Biochemist: The target is an Fe2OG dioxygenase domain-containing protein from Basidiomycota.

Target sequence: MHHPYPEVLVEIQEVLETVLGMQFNHVMLNRYEDGGVSIGRHSDTLENKVIASISLGAERQFIFRPREKSAAEPIKLRPADGSLLVMQGDTQVNWKHEIPREPSIKRGRISLTFRQIYA

Starting nanobody: DVQLVESGGGLVQAGGSLRLSCAASGFTFSNNNGYWGRQAPGKGREWVSGIIAYSGNTAYASSVKGRFTISRDNAKNTLYLQMNNLKPEDTALYYCVKLEVRYYPGISVIDLNGYWGQGTQVTVSS

Folding the sequences together gives this model.
Amino acid sequence: MHHPYPEVLVEIQEVLETVLGMQFNHVMLNRYEDGGVSIGRHSDTLENKVIASISLGAERQFIFRPREKSAAEPIKLRPADGSLLVMQGDTQVNWKHEIPREPSIKRGRISLTFRQIYA
Amino acid sequence: DVQLVESGGGLVQAGGSLRLSCAASGFTFSNNNGYWGRQAPGKGREWVSGIIAYSGNTAYASSVKGRFTISRDNAKNTLYLQMNNLKPEDTALYYCVKLEVRYYPGISVIDLNGYWGQGTQVTVSS
């Protein structure tokens, strides 16, 4: 049994499907109250064919580090308010990602993470 | 320099049709996705349609699906929006939009603010 999406999330999903030319079947909202909230280094599960995440509010550092340390340089991003980060292909096999602590940031951040999960 | 010049707007009765054009310079629609957006009076900007550069796949907002058709002419570097069965709710300033995308292996970062042209006015009378 599935709960229907709130109307605002349906509208946002429609925008992403228009912008990316693809479909999504899952959404999750995460709130980072301030810079003290972080997510440690990890990869998402391989059942995620595509992950599209919209950042709202405070900018936070977002770092991709290669699983094999010598394979590549880290990718360090600061997604702006209203920006979209898309992960697909072998991203979860090749990279770990994190949002480190940034104590100076006092504003909150919300991520809306849409997923296309393999059946 | 990225430039987007929209044309083809006008006044039309409900049920009518218009074709919008967007001439682009500073980039190519063969290598970059193309989009249409609009802004109705007193409302925020909304996405209308997109065409994916490498596949040619198209997408539409649900409010226009079946009535609007996005297309491109890569030789003329021009994006089009054919609008049929127009409704008063379609009244808006219509914009051609290019998104800035940064590519990394398996990762894309898209600035959804984008480059928006000057717009072309579409007014649909009841």
């Amino acid at each position: 049994m599935h709960h229907p999406y709130p109307e605002v999330l349906v509208e946002i999903q429609e925008v992403l499907e228009t912008v990316l030319g693809m479909q999504f079947n899952h959404v999750m909202l995460n709130r980072y109250e301030d810079g003290g909230v972080s997510i440690g280094r990890h990869s998402d599960t391989l059942e995620n064919k595509v992950i599209a995440s919209i950042s709202l509010g405070a900018e936070r550092q977002f770092i991709f580090r290669p699983r094999e340390k010598s394979a590549a340089e880290p990718i360090k991003l600061r997604p702006a308010d209203g920006s979209l980060l898309v992960m697909q292909g072998d991203t979860q096999v090749n990279w770990k990602h994190e949002i480190p602590r940034e104590p100076s940031i006092k504003r909150g951040r919300i991520s809306l993470t849409f997923r296309q999960i393999y059946a | 320099d990225v430039q987007l010049v929209e044309s083809g707007g006008g006044l039309v009765q409900a049920g009518g049709s218009l074709r919008l054009s967007c001439a682009a310079s500073g980039f190519t629609f063969s290598n970059n996705n193309g989009y249409w957006g609009r802004q109705a009076p007193g409302k925020g900007r909304e996405w209308v349609s997109g065409i994916i550069a490498y596949s040619g796949n198209t997408a539409y907002a649900s409010s226009v699906k079946g009535r609007f058709t996005i297309s491109r002419d890569n030789a003329k570097n021009t994006l089009y929006l054919q609008m049929n069965n127009l409704k008063p709710e379609d009244t808006a300033l219509y914009y051609c939009v290019k998104l800035e995308v940064r590519y990394y292996p398996g990762i894309s970062v898209i600035d959804l603010n984008g480059y928006w042209g000057q717009g072309t006015q579409v007014t649909v009378s009841s």

Structural biologist: Every structure and binding outcome here is predicted, and none is measured.

Biochemist: Numbering each chain sequentially, what happens on changing the binder's tyrosine 104 to isoleucine and isoleucine 110 to tryptophan?

Structural biologist: The mutant ranks far lower. In the parent sequence, these CDR3 residues rest on target strands, Tyr104 against Ile75 and Leu77, and Ile110 against Leu84. Tryptophan may be too bulky, but no reliable pose emerges to show it.

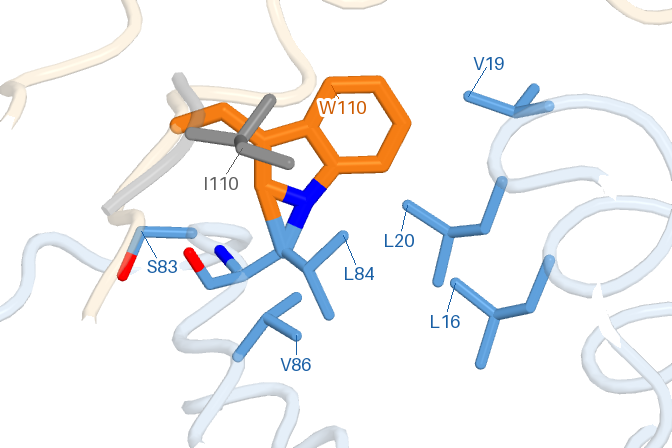
Isoleucine 110 to tryptophan near target Val19, Leu20 and Leu84, with the old side chain gray, the new orange and target residues blue. The close-ups each come from a single predicted structure, whose polar contacts are dashed; the text goes by what most predictions agree on, which may be fewer bonds.

Biochemist: What about tyrosine 104 to lysine with isoleucine 110 to valine?

Structural biologist: This is expected to be a weaker binder. Val110 keeps the packing and backbone hydrogen bond with target Leu84, while Lys104 touches target Ile75 but loses Leu77. A ring probably spans that hydrophobic pair better than a flexible, charged chain.

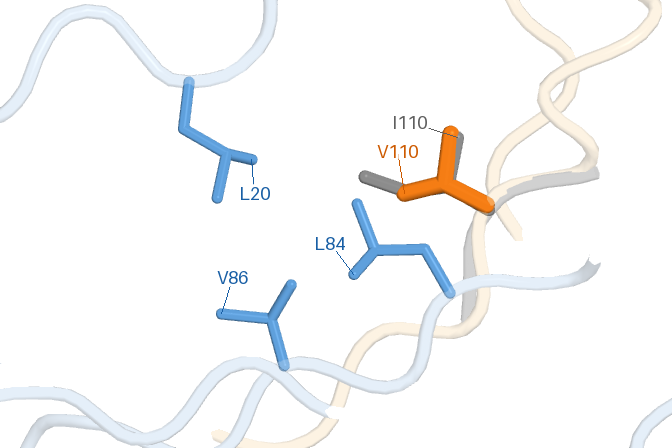
Isoleucine 110 to valine beside target Leu20, Leu84 and Val86.

Biochemist: And glycine 106 to proline with leucine 112 to isoleucine?

Structural biologist: It ranks lower. Proline packs against target Thr91 and Trp95 but, lacking an amide hydrogen, loses glycine's backbone bond to Gln88. Ile112 holds target Leu84 but releases Val19, and binder Ile107 shifts its packing. The losses apparently outweigh the gains.

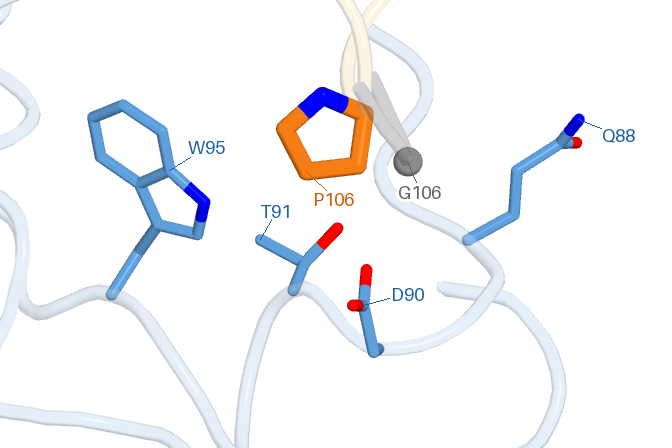
Glycine 106 to proline near target Gln88, Thr91 and Trp95.

Biochemist: How does tyrosine 35 to isoleucine fare with leucine 99 to isoleucine?

Structural biologist: The pair is predicted to be very damaging. Tyr35, in CDR1, normally lies against target Val19 and hydrogen-bonds to its backbone, whereas binder Leu99 only grazes it. Losing the hydroxyl is a plausible cause, though the mutant cannot be placed reliably.

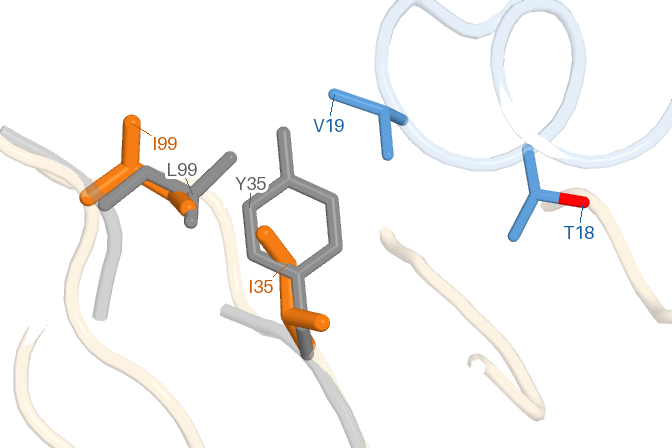
Tyrosine 35 to isoleucine and leucine 99 to isoleucine, overlaid on the parent pose by target Thr18 and Val19.

Biochemist: Tyrosine 35 to arginine, with isoleucine 110 to leucine?

Structural biologist: That ranks far lower. Both substitutions alter side chains that meet hydrophobic target residues, Val19 and Leu84 respectively. Arginine seems the poorer match, but the new contacts are uncertain.

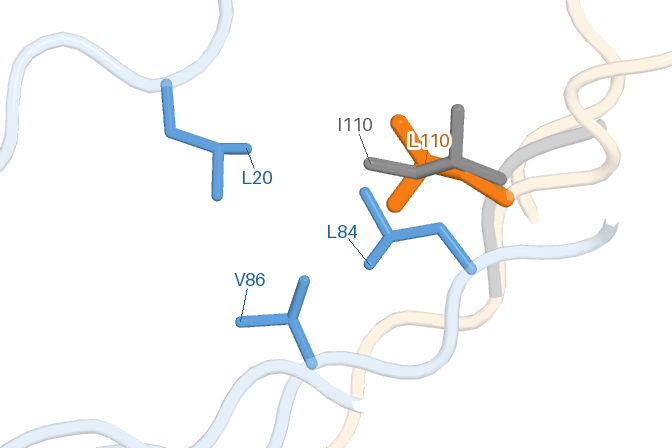
Isoleucine 110 to leucine beside target Leu20, Leu84 and Val86.

Biochemist: What comes of glycine 34 to glutamate and serine 108 to isoleucine?

Structural biologist: A weaker binder is expected. Glu34, like glycine, makes no lasting contact, and Ile108 keeps the backbone bond to target Val86. Binder Asn113 gains a bond to target Asp81, but binder Tyr35 and Leu112 both leave target Val19, suggesting that the nanobody shifts.

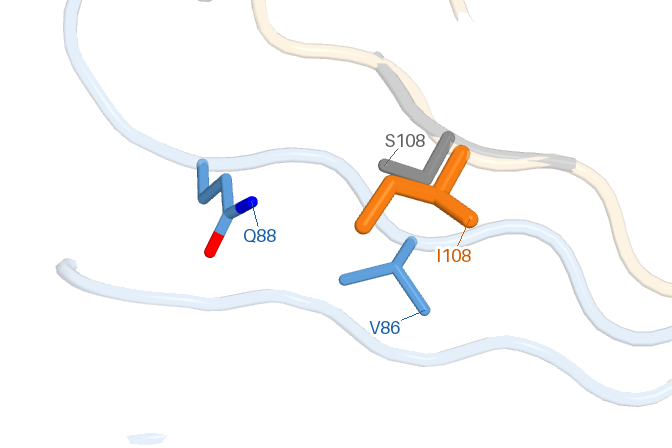
Serine 108 to isoleucine near target Val86 and Gln88.

Biochemist: And tyrosine 54 to leucine with serine 108 to proline?

Structural biologist: This mutant ranks much lower. Binder Tyr54 has no stable contact to lose, but Ser108 pairs its backbone with target Val86. Proline probably disrupts that strand-like pairing, although there is no dependable pose to check.

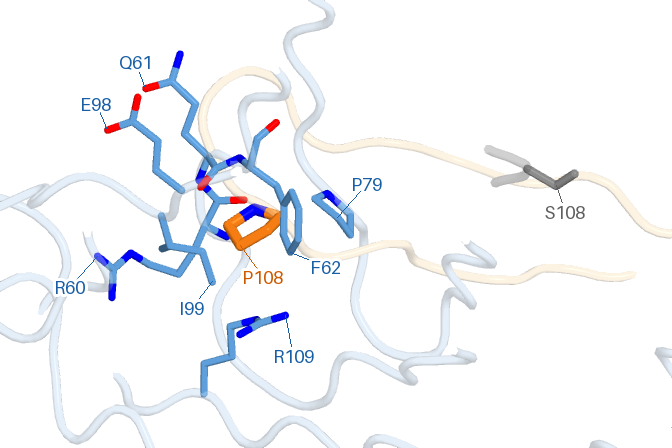
Serine 108 to proline, overlaid on the parent pose, with target Arg60, Phe62 and Pro79.

Biochemist: How about leucine 99 to threonine and tyrosine 104 to arginine?

Structural biologist: Together they are predicted to be damaging. Arg104, like lysine, reaches target Ile75 but not Leu77, again suggesting that a charged chain suits this patch poorly. Thr99 gives up leucine's slight contact with target Val19, and binder Leu112 comes away from that residue too.

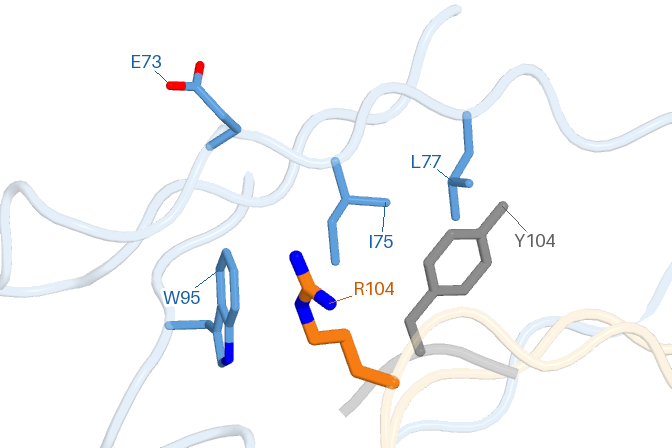
Tyrosine 104 to arginine near target Glu73, Ile75 and Leu77.

Biochemist: What about isoleucine 52 to phenylalanine with tyrosine 54 to leucine?

Structural biologist: The pair is predicted to be advantageous, and both substitutions enter the parent sequence. In CDR2, Phe52 retains isoleucine's contacts with target Leu20 and Gly21 and adds Val19, while position 54 stays unengaged. The ring plausibly covers this hydrophobic helix end more fully, though its effect is not isolated.

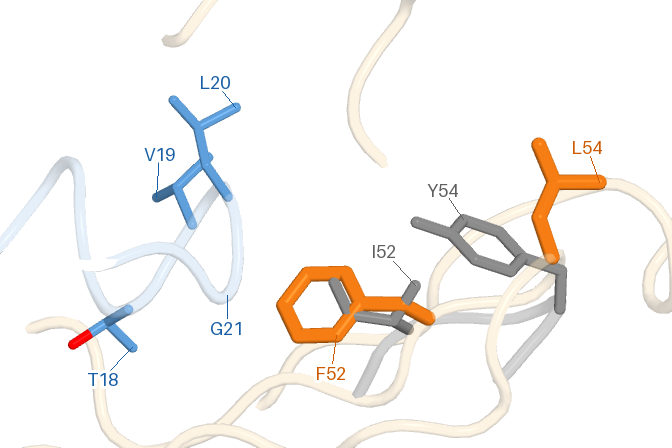
Isoleucine 52 to phenylalanine and tyrosine 54 to leucine near target Val19, Leu20 and Gly21.

Biochemist: From there, phenylalanine 52 to asparagine with isoleucine 110 to leucine?

Structural biologist: The result is expected to be a much weaker binder. Leu110 preserves the contacts with target Leu84, but Asn52 loses all of the ring's packing, probably being too small and polar. Binder Tyr35 and Ser62 each lose a hydrogen bond to the target helix, although binder Leu112 gains contacts with target Ile54 and Gly82.

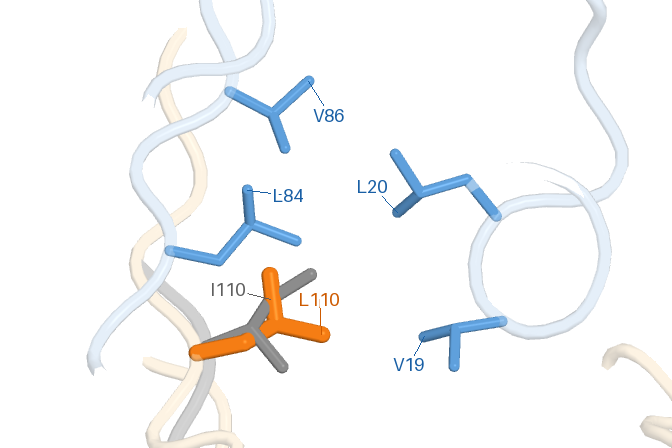
Isoleucine 110 to leucine beside target Val19, Leu20, Leu84 and Val86.

Biochemist: What does tyrosine 35 to arginine do alongside isoleucine 107 to valine?

Structural biologist: That mutant ranks far lower. Arginine replaces the ring and hydroxyl that engage target Val19, and valine shortens a side chain resting on target Phe64 and Thr91. Either could matter, and the pose is too uncertain to tell.

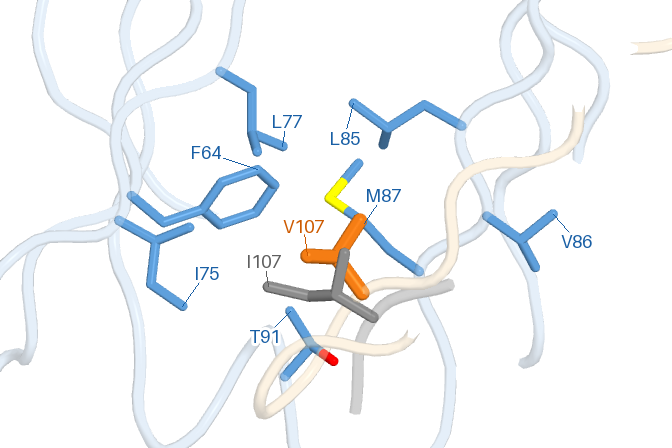
Isoleucine 107 to valine near target Phe64, Leu85, Met87 and Thr91.

Biochemist: And glutamate 100 to asparagine with glycine 106 to threonine?

Structural biologist: These are predicted to be tolerated, ranking about level with the parent sequence, which stays unchanged. Position 100 has no lasting contact either way. Thr106 keeps the backbone bonds to target Gln88 and Thr91, and adds packing and a side-chain bond to Thr91. Binder Pro105 settles against target Ile75, while binder Ile107 trades target Thr91 for Leu85 and Met87. The added contacts bring no clear benefit.

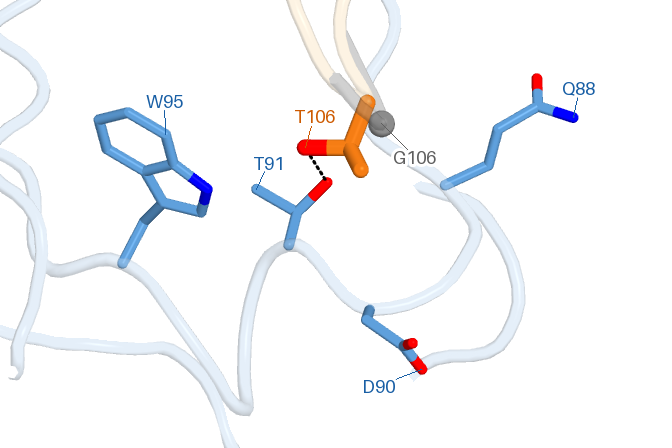
Glycine 106 to threonine near target Gln88, Thr91 and Trp95.

Biochemist: Proline 105 to valine, with serine 108 to isoleucine?

Structural biologist: It ranks much lower. Val105 brushes target Thr91 and Trp95 as proline does, losing only a faint contact with Ile75, and Ile108 retains the backbone bond to target Val86. The contacts do not explain so large a drop.

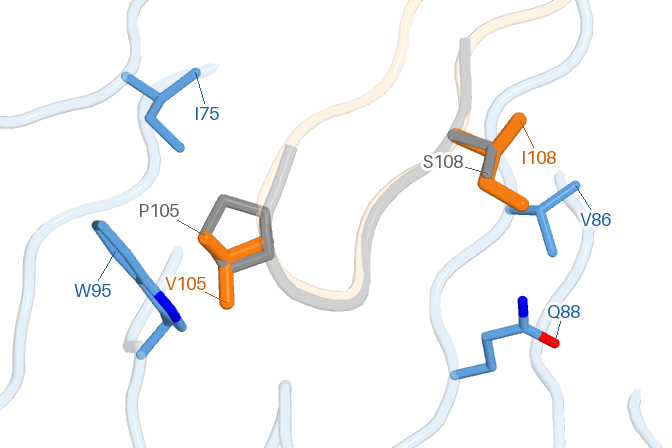
Serine 108 to isoleucine and proline 105 to valine near target Ile75, Val86, Gln88 and Trp95.

Biochemist: What follows from phenylalanine 52 to aspartate and serine 108 to leucine?

Structural biologist: The combination is predicted to be very damaging. Leu108 keeps its backbone bond to target Val86 and adds packing there, but Asp52 no longer engages target Val19, Leu20 or Gly21. As with asparagine, a short polar group seems ill suited to that hydrophobic surface.

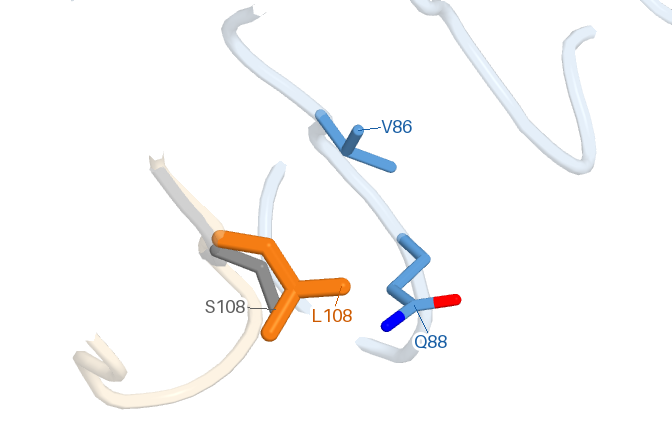
Serine 108 to leucine beside target Val86 and Gln88.

Biochemist: How does tyrosine 104 to isoleucine fare with serine 108 to valine?

Structural biologist: A far weaker binder is expected. Isoleucine may not bridge target Ile75 and Leu77 as tyrosine does, and valine adds bulk where serine pairs with target Val86. Without a trustworthy pose, both explanations remain tentative.

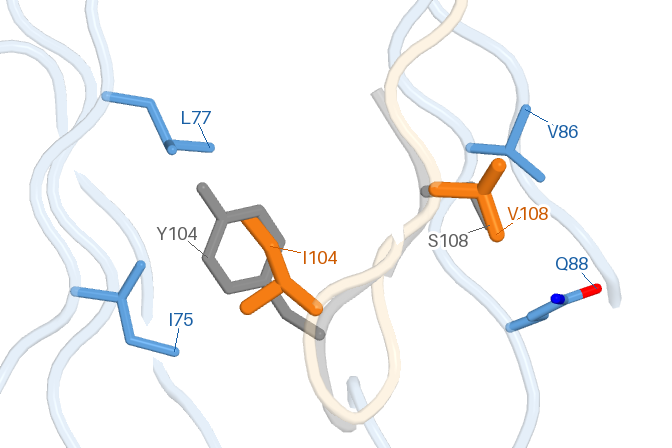
Serine 108 to valine and tyrosine 104 to isoleucine near target Ile75, Leu77, Val86 and Gln88.

Biochemist: And tyrosine 35 to valine with isoleucine 107 to leucine?

Structural biologist: This ranks far lower. Val35 loses tyrosine's contacts with target Val19, and binder Ser62 loses its side-chain bond to target Glu14. Leu107 keeps target Phe64 and exchanges Thr91 for Leu85. New packing by binder Leu99, Pro105 and Leu112 apparently cannot offset the losses along the helix.

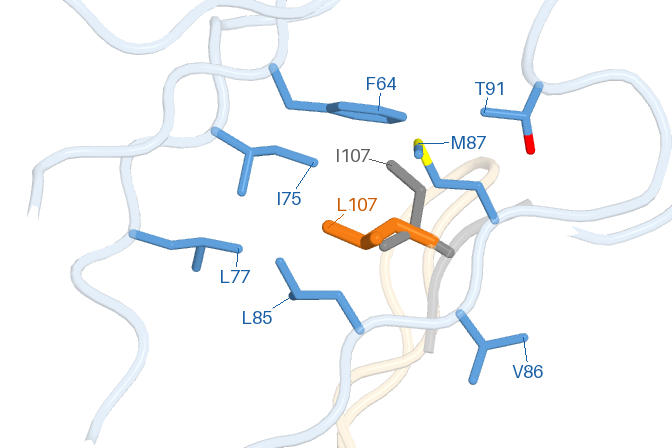
Isoleucine 107 to leucine near target Phe64, Leu85 and Thr91.

Biochemist: What about alanine 59 to isoleucine and proline 105 to alanine?

Structural biologist: They are predicted to be highly damaging. Ile59 keeps alanine's contact with target Thr18 and adds Gly21, while Ala105 rests on target Trp95, which proline only skims. Binder Leu99 and Ile107 also gain packing, so the contacts leave this result unexplained.

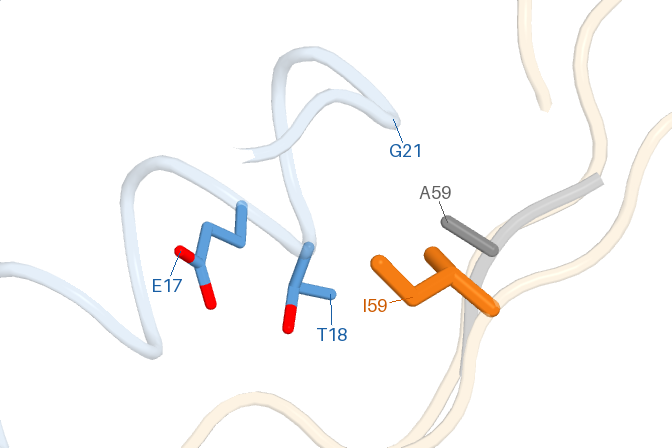
Alanine 59 to isoleucine beside target Glu17, Thr18 and Gly21.

Biochemist: Proline 105 to leucine, with glycine 106 to threonine?

Structural biologist: This is expected to be a stronger binder, and both substitutions are kept. Leu105 grazes only target Trp95. Thr106 preserves glycine's backbone bonds, packs against target Gln88, and uses its hydroxyl to bond with target Thr91 and the Gln88 backbone. That plausibly helps, but Thr106 gives no gain alongside Asn100, so its benefit may depend on the neighboring leucine.

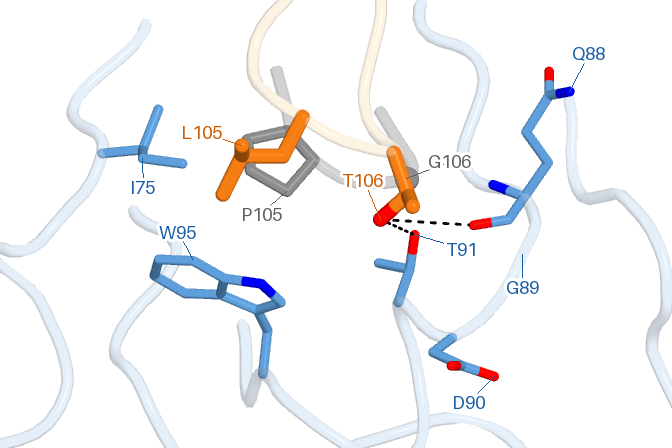
Glycine 106 to threonine and proline 105 to leucine near target Gln88, Thr91 and Trp95.

Biochemist: Which design ranks highest overall?

Structural biologist: The one carrying Phe52, Leu54, Leu105 and Thr106. It ranks far above the start, with moderate confidence in its predicted interface.

Final nanobody: DVQLVESGGGLVQAGGSLRLSCAASGFTFSNNNGYWGRQAPGKGREWVSGIFALSGNTAYASSVKGRFTISRDNAKNTLYLQMNNLKPEDTALYYCVKLEVRYYLTISVIDLNGYWGQGTQVTVSS

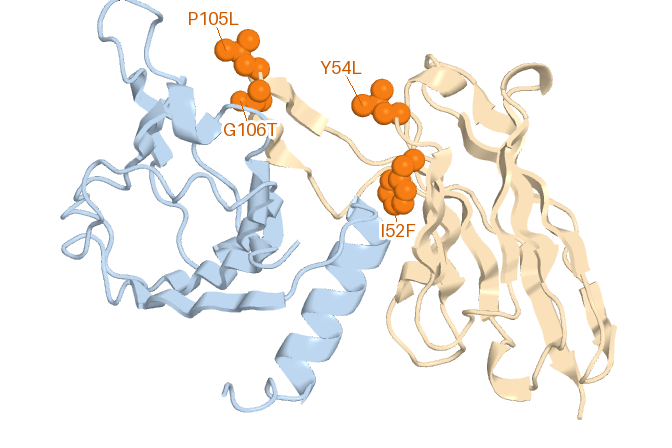
The final complex, with the target pale blue, the binder pale orange and the side chains that differ from the start as orange spheres.

Biochemist: So what does this target want from a binder?

Structural biologist: Along the target helix, the predictions favor aromatic binder residues: Tyr35 bonding to target Val19, Trp47 on target Val15 and Val19, and Phe52 over target Val19 to Gly21. Binder Ala59 and Ser62 support them at target Thr18 and Glu14.

Along the target strands, they favor backbone pairing from binder Ser108 and Ile110 to target Val86 and Leu84, with hydrophobic packing from binder Tyr104, Ile107, Ile110 and Leu112. Binder Thr106, beside Leu105, supplies a hydroxyl for target Gln88 and Thr91.

They disfavor replacing either tyrosine at 35 or 104, short polar residues at 52, proline at 106 or 108, and larger hydrophobic residues at 108. Every mutant carries two substitutions, so each of these single-position preferences remains an inference.